A tryptophan, with its broad aromatic ring, sits on a loop at the binding site of this target, a restriction endonuclease from Actinoplanes (possibly one domain of it). The site also includes a proline-rich loop and several acidic side chains. The binder is a 67-residue minibinder that meets this surface with two helices. All structures and binding effects described here are computed predictions, and none has been measured.

Target sequence: MNDGYIFYLVGALNREVLAAALTDLTESEVDIGDDGQDDRNWAAPVSCTVTPLIGDLSWHLDIYFTDAVVKTPPTTVAVAFLAARLKTVVAYKEIPLPPSAFWLVDPHGARTRARIYEEDDGYQIDAVERPIAALPLAPVAVIEPWLRS

Starting binder: QLLRDFRQLLREFRRLLRRYRRAAGPADPRERAARLRRHARELRDFMRQLAAFIERYRRELRRRRRR

In silico complex, binder last:
């Protein structure tokens, strides 16, 4: 069962656009807020907690579903949908290994493997396997095959 | 690089612990349930990553010992 999504944004966050996109994606009411915000609607079928990040990634999105959620598309569908609606690059981790293994999806649906490290001074996009127009400074490199579970 | 991956796992674990502490505080029962469900998901994912990291580390140690 899909319990939610964990996404990372490369770029600005428009909370109204995000809420509308998640509503369309899940066909359910969405609550969006900061971690620790006290006027959250925890009864909402979908909740999204946003956290600003430092470095090459700008926002962490913790998207959580209750039992009341109507639709829970697979991660690959959801990430492409959000990238297009938010007009930004969206990343997600490849579980389980390595923890630096990410996918990046651009607003046009192009997808690439990436190596992203979390360092003490923030996130670093160490490599992308294919060039991303929105990230022209990201180093292009061969990325080792990942193990999947 | 195993060391960078390990440091990244530790940061993820610290975030898990921070969220757990917030979920354990006084809260609306719906808020508490939502936070606990999130923690269960995050814990499952972390445990899968940790198990896979340990297996990768064991393979690396075996490779180095055959020199």
């Amino acid at each position: 069962m899909n319990d939610g999504y964990i996404f990372y944004l490369v770029g600005a966050l428009n909370r109204e656009v995000l809420a509308a996109a998640l509503t369309d994606l899940t066909e359910s009411e969405v609550d969006i807020g900061d971690d620790g915000q006290d006027d959250r609607n925890w009864a909402a079928p979908v909740s999204c907690t946003v956290t600003p990040l430092i470095g090459d990634l700008s926002w962490h999105l913790d998207i959580y579903f209750t039992d009341a959620v109507v639709k829970t598309p697979p991660t690959t569908v959801a990430v492409a949908f959000l990238a297009a609606r938010l007009k930004t690059v969206v990343a997600y981790k490849e579980i389980p290994l390595p923890p630096s293994a990410f996918w990046l999806v651009d607003p046009h649906g192009a997808r690439t493997r990436a190596r992203i490290y979390e360092e003490d001074d923030g996130y670093q996009i160490d490599a992308v396997e294919r060039p991303i127009a929105a990230l022209p400074l990201a180093p292009v490199a061969v990325i080792e095959p990942w193990l999947r579970s | 690089q195993l060391l960078r991956d390990f440091r990244q796992l530790l940061r993820e674990f610290r975030r898990l612990l921070r969220r757990y502490r917030r979920a354990a505080g006084p809260a609306d029962p719906r808020e508490r349930a939502a936070r606990l469900r999130r923690h269960a998901r995050e814990l499952r994912d972390f445990m899968r990553q940790l198990a896979a990291f340990i297996e990768r580390y064991r393979r690396e140690l075996r490779r180095r010992r055959r020199r």

Each trial mutates the template, meaning the best design so far, and is compared with it.

## Trial 1: position 41

Arg41Tyr on the binder lowers predicted affinity relative to the template. Arg41, in the second helix, forms a salt bridge with target Asp62 and hydrogen bonds to the backbone of target Asp3 and Ile63. The variant cannot be placed reliably, so its contacts are unknown. Tyrosine probably lacks what this spot needs, a positive charge and several hydrogen-bond donors.

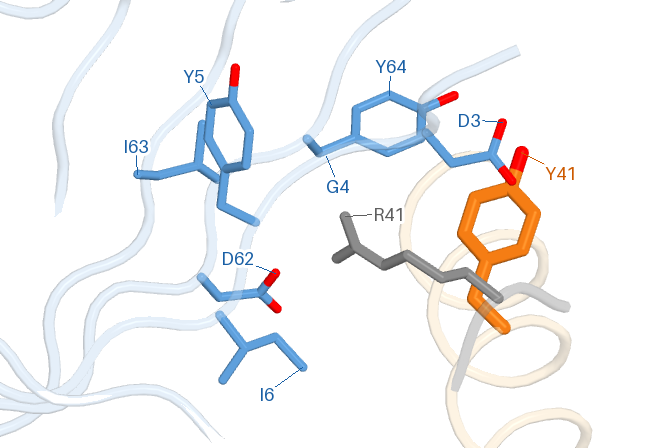
Arg41Tyr near target Asp3, Asp62 and Ile63, with the old side chain gray, the new one orange and target residues blue. Throughout, dashed lines are the polar contacts of just the one model drawn; a bond that most other predictions lack is treated as absent in the text.

## Trial 2: positions 7, 9 and 52

With Arg7Ile + Leu9Arg + Ala52Val, predicted binding suffers badly. In the template's first helix, Arg7 pairs with target Glu119 and Leu9 rests on target Pro99. In the second, Ala52 lies against target Pro96 and Leu97. No trustworthy arrangement emerges for the variant. Losing a salt bridge, putting a charge against a proline ring and crowding a small residue's space could each contribute.

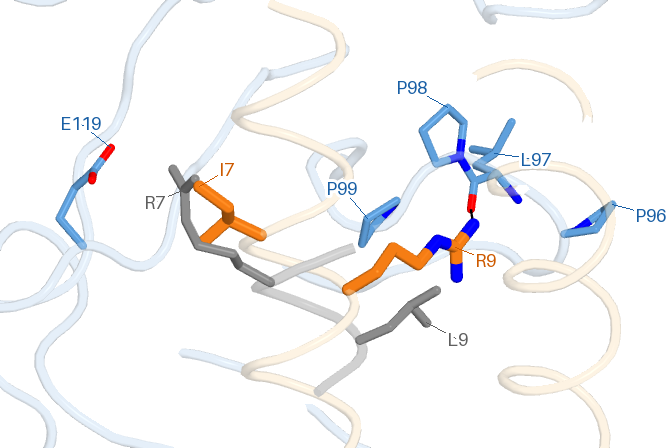
Leu9Arg and Arg7Ile, with target Pro96 to Pro99 and Glu119.

## Trial 3: position 41

According to the prediction, the Arg41Glu variant binds worse than the template, and its placement is uncertain. Glutamate cannot donate arginine's hydrogen bonds to the backbone, and it would bring a negative charge toward target Asp62. Tyrosine and glutamate both lose ground here, which suggests that their shared lack of arginine's positively charged, hydrogen-donating tip matters.

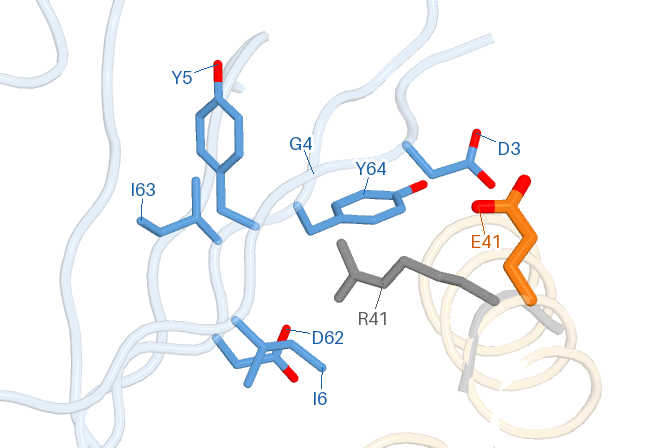
Arg41Glu, laid onto the earlier design's pose, near target Asp3, Asp62 and Ile63.

## Trial 4: position 49

Gln49Asn decreases predicted affinity. Binder Gln49, in the second helix, leans on target Ile95 and Pro96. Asparagine keeps the amide but is one carbon shorter, so it may fall short of that nonpolar loop surface. The model cannot settle on a binding geometry, leaving this explanation tentative.

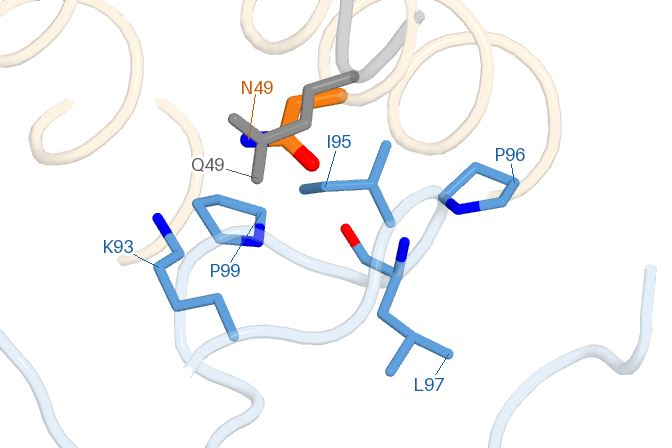
Gln49Asn beside target Ile95, Pro96 and Leu97.

## Trial 5: positions 5, 8 and 38

For Asp5Met + Gln8Trp + Arg38Leu, computed binding falls sharply. Binder Asp5 touches target Pro99 and hydrogen-bonds to Ser100. Binder Gln8 fits against target Pro99, Tyr117 and Glu118, making backbone hydrogen bonds, while Arg38 on the other helix lies against target Asp62. The variant has no dependable docked structure. Greasier side chains may suit these polar partners poorly, but no single mutation can be blamed.

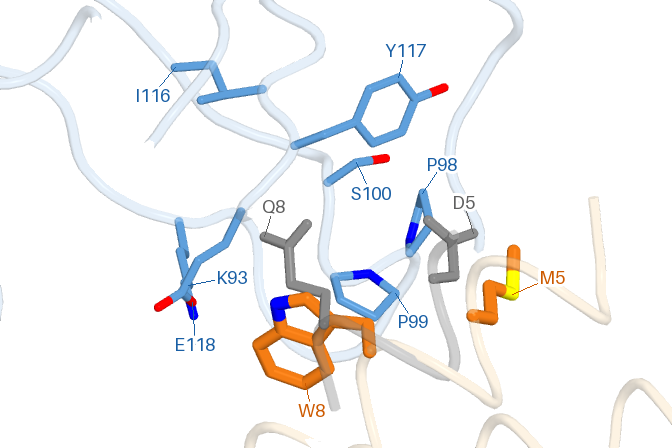
Gln8Trp and Asp5Met, with target Pro99, Ser100, Tyr117 and Glu118.

## Trial 6: position 30

The Arg30Val variant is predicted to bind better than the template. At this second-helix position, arginine and valine both contact target Trp42, the loop tryptophan, and Ala43. A compact nonpolar group plausibly suits that patch better than a long, flexible, charged one. Nearby, binder Arg35 gains a hydrogen bond to the backbone of target Asp35, while binder Ala34 loses touch with target Tyr64. Val30 joins the template.

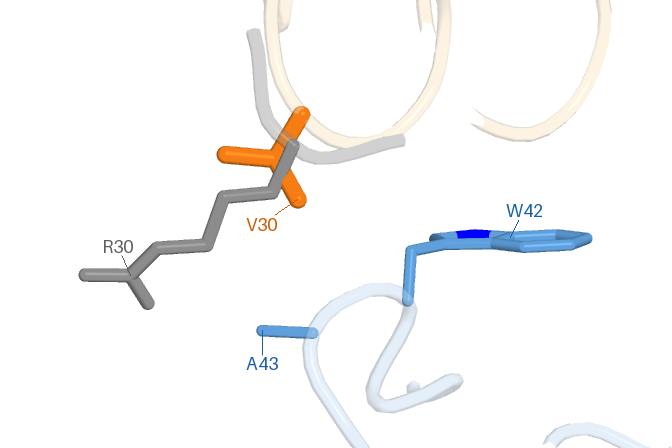
Arg30Val beside target Trp42 and Ala43.

## Trial 7: positions 5, 12 and 15

Asp5Tyr + Glu12Asn + Arg15Lys greatly reduces predicted affinity. All three lie in the first helix, where Asp5 bonds to target Ser100, Glu12 pairs with target Lys93, and Arg15 pairs with target Glu118. The variant's position on the target is unresolved. Tyrosine adds bulk, asparagine removes a charge and lysine shortens the reach of another, so several polar links may weaken together.

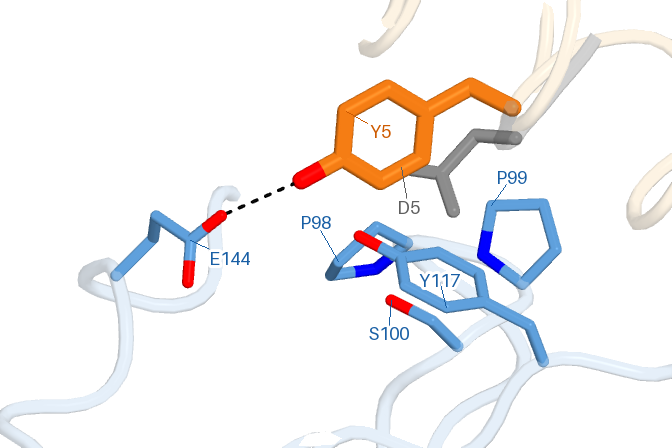
Asp5Tyr near target Pro98, Pro99, Ser100 and Tyr117.

## Trial 8: position 8

With Gln8Arg, modelled binding suffers. The first-helix glutamine sits on target Pro99 and hydrogen-bonds to the backbone of Glu118. Arginine keeps the proline contact and gives up that bond, instead reaching target Tyr117 and pairing with Glu119.

Meanwhile binder Arg4 loses its own salt bridge to Glu119, suggesting that the two arginines compete. Farther off, binder Arg22 loses its pairing with target Asp35, and binder Arg38 gains one with target Asp62. A new salt bridge may add little when its partner is already occupied.

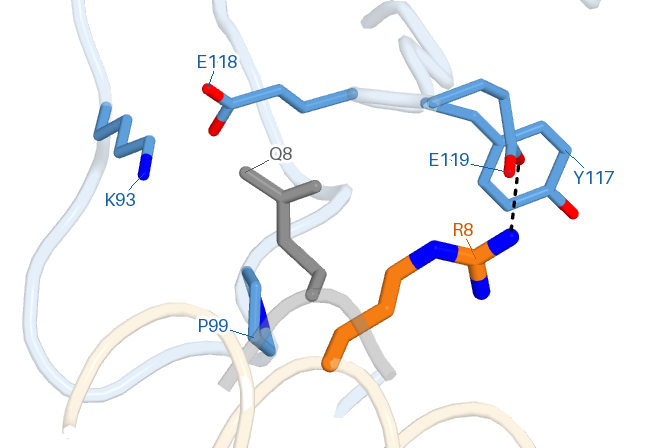
Gln8Arg among target Pro99, Tyr117, Glu118 and Glu119.

## Trial 9: position 15

The prediction has Arg15Ala binding worse than the template. The first-helix salt bridge to target Glu118 disappears, and alanine makes no lasting contact in its place. Binder Arg38 also shifts toward target Asp62, away from Arg40, Trp42 and Ser47. The lost charge pair is the simplest explanation for the decline.

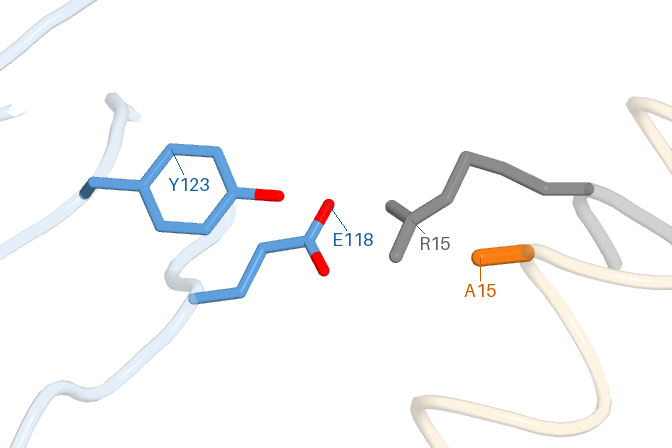
Arg15Ala near target Glu118 and Tyr123.

## Trial 10: position 34

Ala34Val raises predicted affinity relative to the template. Alanine, one helical turn from binder Val30, touches only target Trp42. Valine reaches both Trp42 and Tyr64, so its extra methyl groups probably fill space beside the aromatic rings.

Binder Arg38 again forms a salt bridge with target Asp62, leaving Trp42, Ser47 and the like-charged Arg40. The same shift accompanies the decline in trial 9, making valine's packing the likelier cause here. Val34 is carried forward.

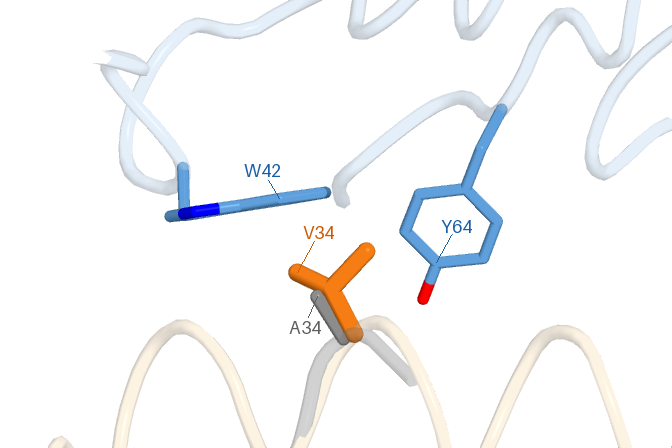
Ala34Val with target Trp42 and Tyr64.

## Trial 11: position 45

With Asp45Leu, predicted binding is essentially unaffected. Both side chains contact target Ile95 from the second helix, and binder Asp5 picks up a contact with target Trp146. Leucine looks like the more natural partner for isoleucine, and the contacts do not explain why it brings no gain. The template keeps Asp45.

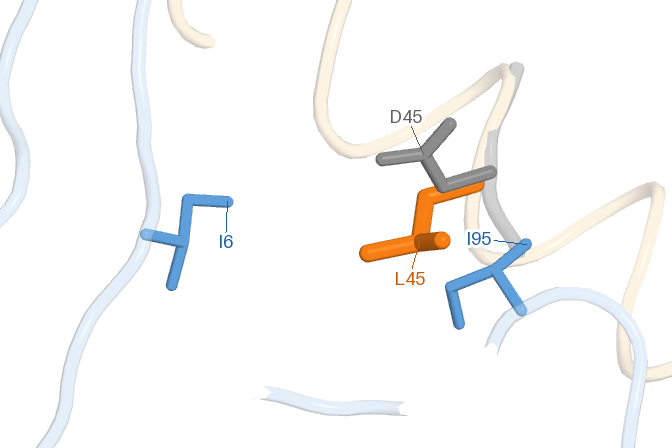
Asp45Leu near target Ile6 and Ile95.

## Trial 12: positions 4, 9 and 35

The Arg4Gln + Leu9Val + Arg35Gln variant is expected to bind less well than the template. In the first helix, Gln4 still lies on target Tyr117 but lacks arginine's salt bridge to Glu119 and hydrogen bond to Gln124. Binder Val9 retains the contact with target Pro99.

In the second helix, Gln35 only grazes target Trp42, where arginine packed against it and engaged both the charge and backbone of target Asp35. Binder Arg38 also loses a hydrogen bond to target Thr49. The missing charge pairs are plausible causes, though none of these mutations is tested alone.

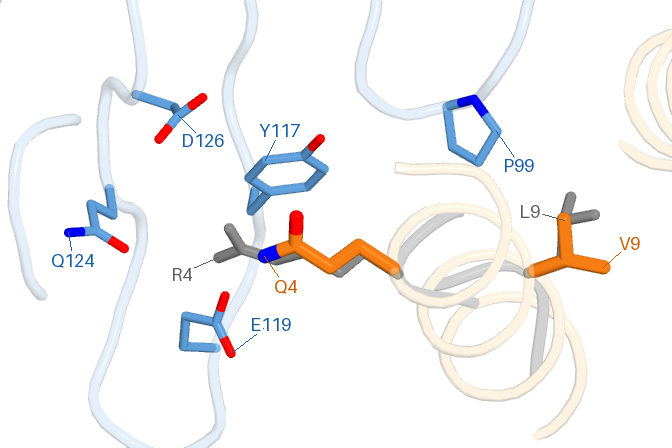
Arg4Gln and Leu9Val, with target Pro99, Tyr117, Glu119 and Gln124.

## Trial 13: positions 5, 37 and 59

Asp5Glu + Arg37Gly + Arg59Ala increases predicted affinity. The longer Glu5 keeps the first helix's contacts with target Pro99 and Ser100, adding packing against Pro98 and a hydrogen bond to the Ser100 backbone.

In the second helix, Gly37 gives up most of arginine's contact with target Tyr64, and Ala59 drops a glancing contact with the like-charged target Arg148. Binder Arg38 gains packing on target Thr49, while binder Arg4 loses its bond to target Gln124. Glutamate's reach is an appealing explanation, but the credit belongs to the set, and all three enter the template.

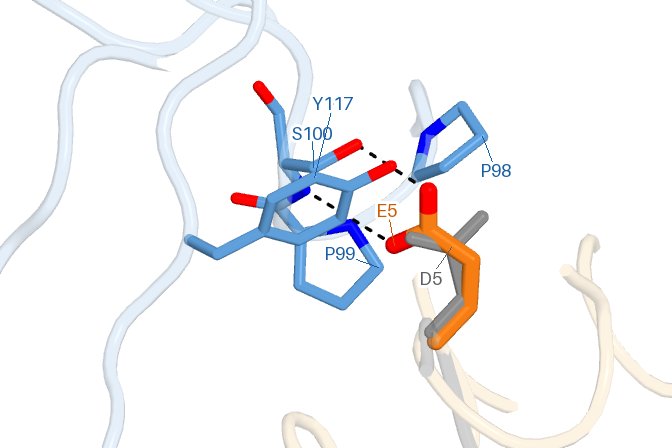
Asp5Glu beside target Pro98, Pro99 and Ser100.

## Trial 14: position 48

For Arg48Gln, computed binding stays about level. The second-helix arginine touches target Ile95, and glutamine touches both Ile95 and Pro96, so charge seems unnecessary here. Other changes may offset each other. Binder Arg4 gains links to target Gln124 and Asp126, binder Glu5 shifts its packing from target Pro98 to Ser100, and binder Gln49 and Ala52 lose target Pro96. Arg48 stays.

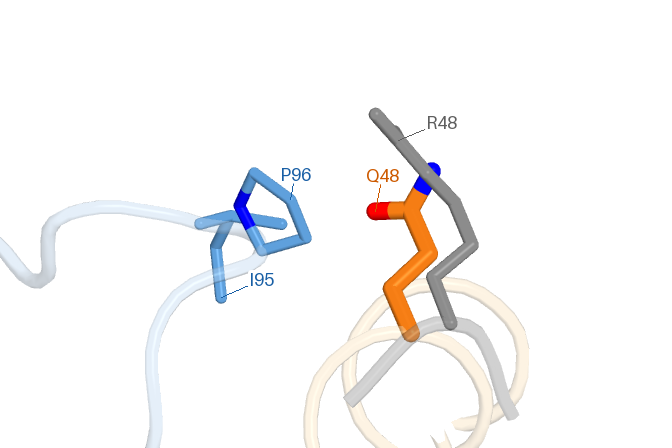
Arg48Gln beside target Ile95 and Pro96.

## Trial 15: position 42

According to the prediction, Glu42Ser binds about as well as the template. Binder Glu42, in the second helix, sits near the like-charged target Asp62, whereas serine has no persistent partner. Binder Arg48 gains contact with target Pro96, and binder Arg38 loses its hydrogen bond to target Thr49. Any repulsion may be mild, perhaps softened by neighbouring arginines. The template is unchanged.

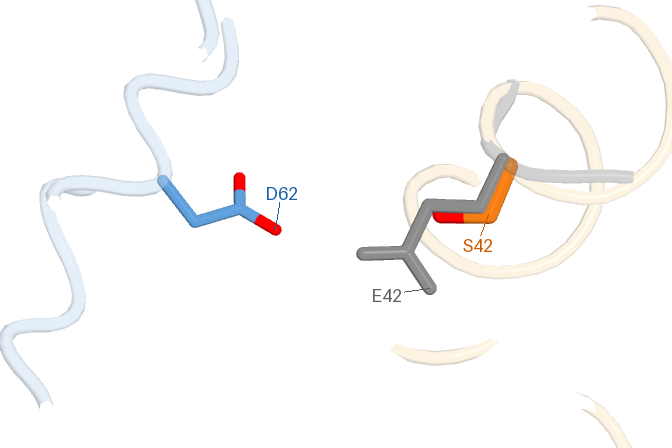
Glu42Ser near target Asp62.

## Trial 16: positions 5, 41 and 45

Glu5Pro + Arg41Glu + Asp45Glu leaves predicted affinity far below the template's, with no reliable placement. Proline cannot reproduce binder Glu5's hydrogen bonds to target Ser100 and may distort the first helix. In the second, Glu41 replaces the arginine that engages target Asp3, Ile6, Asp62 and Ile63, and Glu45 lengthens the side chain against target Ile95. Arg41Glu is unfavorable alone in trial 3 and probably contributes, but the shares cannot be separated.

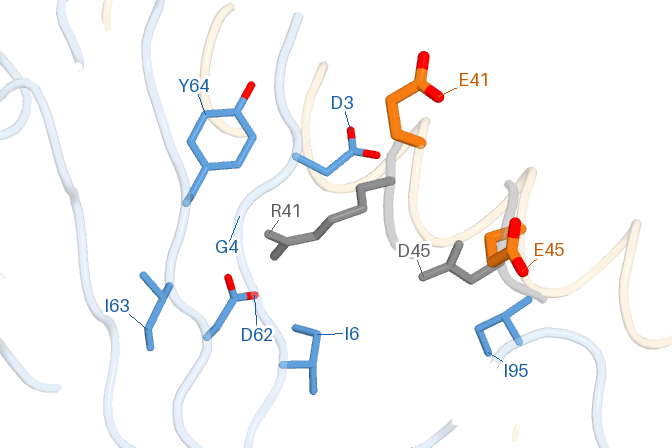
Arg41Glu and Asp45Glu, laid onto the earlier design's pose, near target Asp3, Ile6, Asp62 and Ile95.

## The resulting design

The best design carries Asp5Glu + Arg30Val + Ala34Val + Arg37Gly + Arg59Ala. It is predicted to bind far better than the starting binder, with a confidently modelled interface.

Final binder: QLLREFRQLLREFRRLLRRYRRAAGPADPVERAVRLGRHARELRDFMRQLAAFIERYRAELRRRRRR

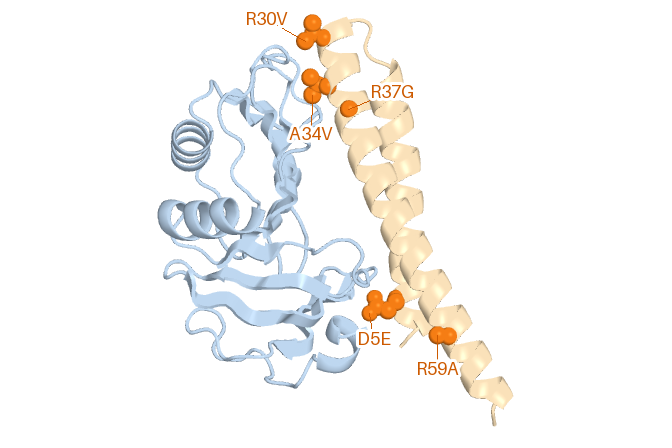
The whole final complex, with the target pale blue, the binder pale orange and side chains that differ from the start as orange spheres.

## What the target wants

The predictions favor compact nonpolar side chains, specifically valine, at binder positions 30 and 34, against target Trp42, Ala43 and Tyr64. Around the acidic residues they favor keeping arginine, most clearly at binder 41 for target Asp62 and nearby backbone, and at binder 15 for target Glu118. Binder Arg4, Arg35 and Arg38 also form salt bridges, though they are only mutated in combinations.

Along the target's proline-rich loop, the predictions favor glutamine over arginine at binder 8 and over asparagine at binder 49. Glutamate at binder 5, which reaches target Pro98 and Ser100, belongs to a favorable combination. Binder positions 42, 45 and 48 tolerate the substitutions tried without predicted gain. The changes to avoid are tyrosine or glutamate at binder 41, removal of the charge at binder 15, and an added arginine that competes for target Glu119.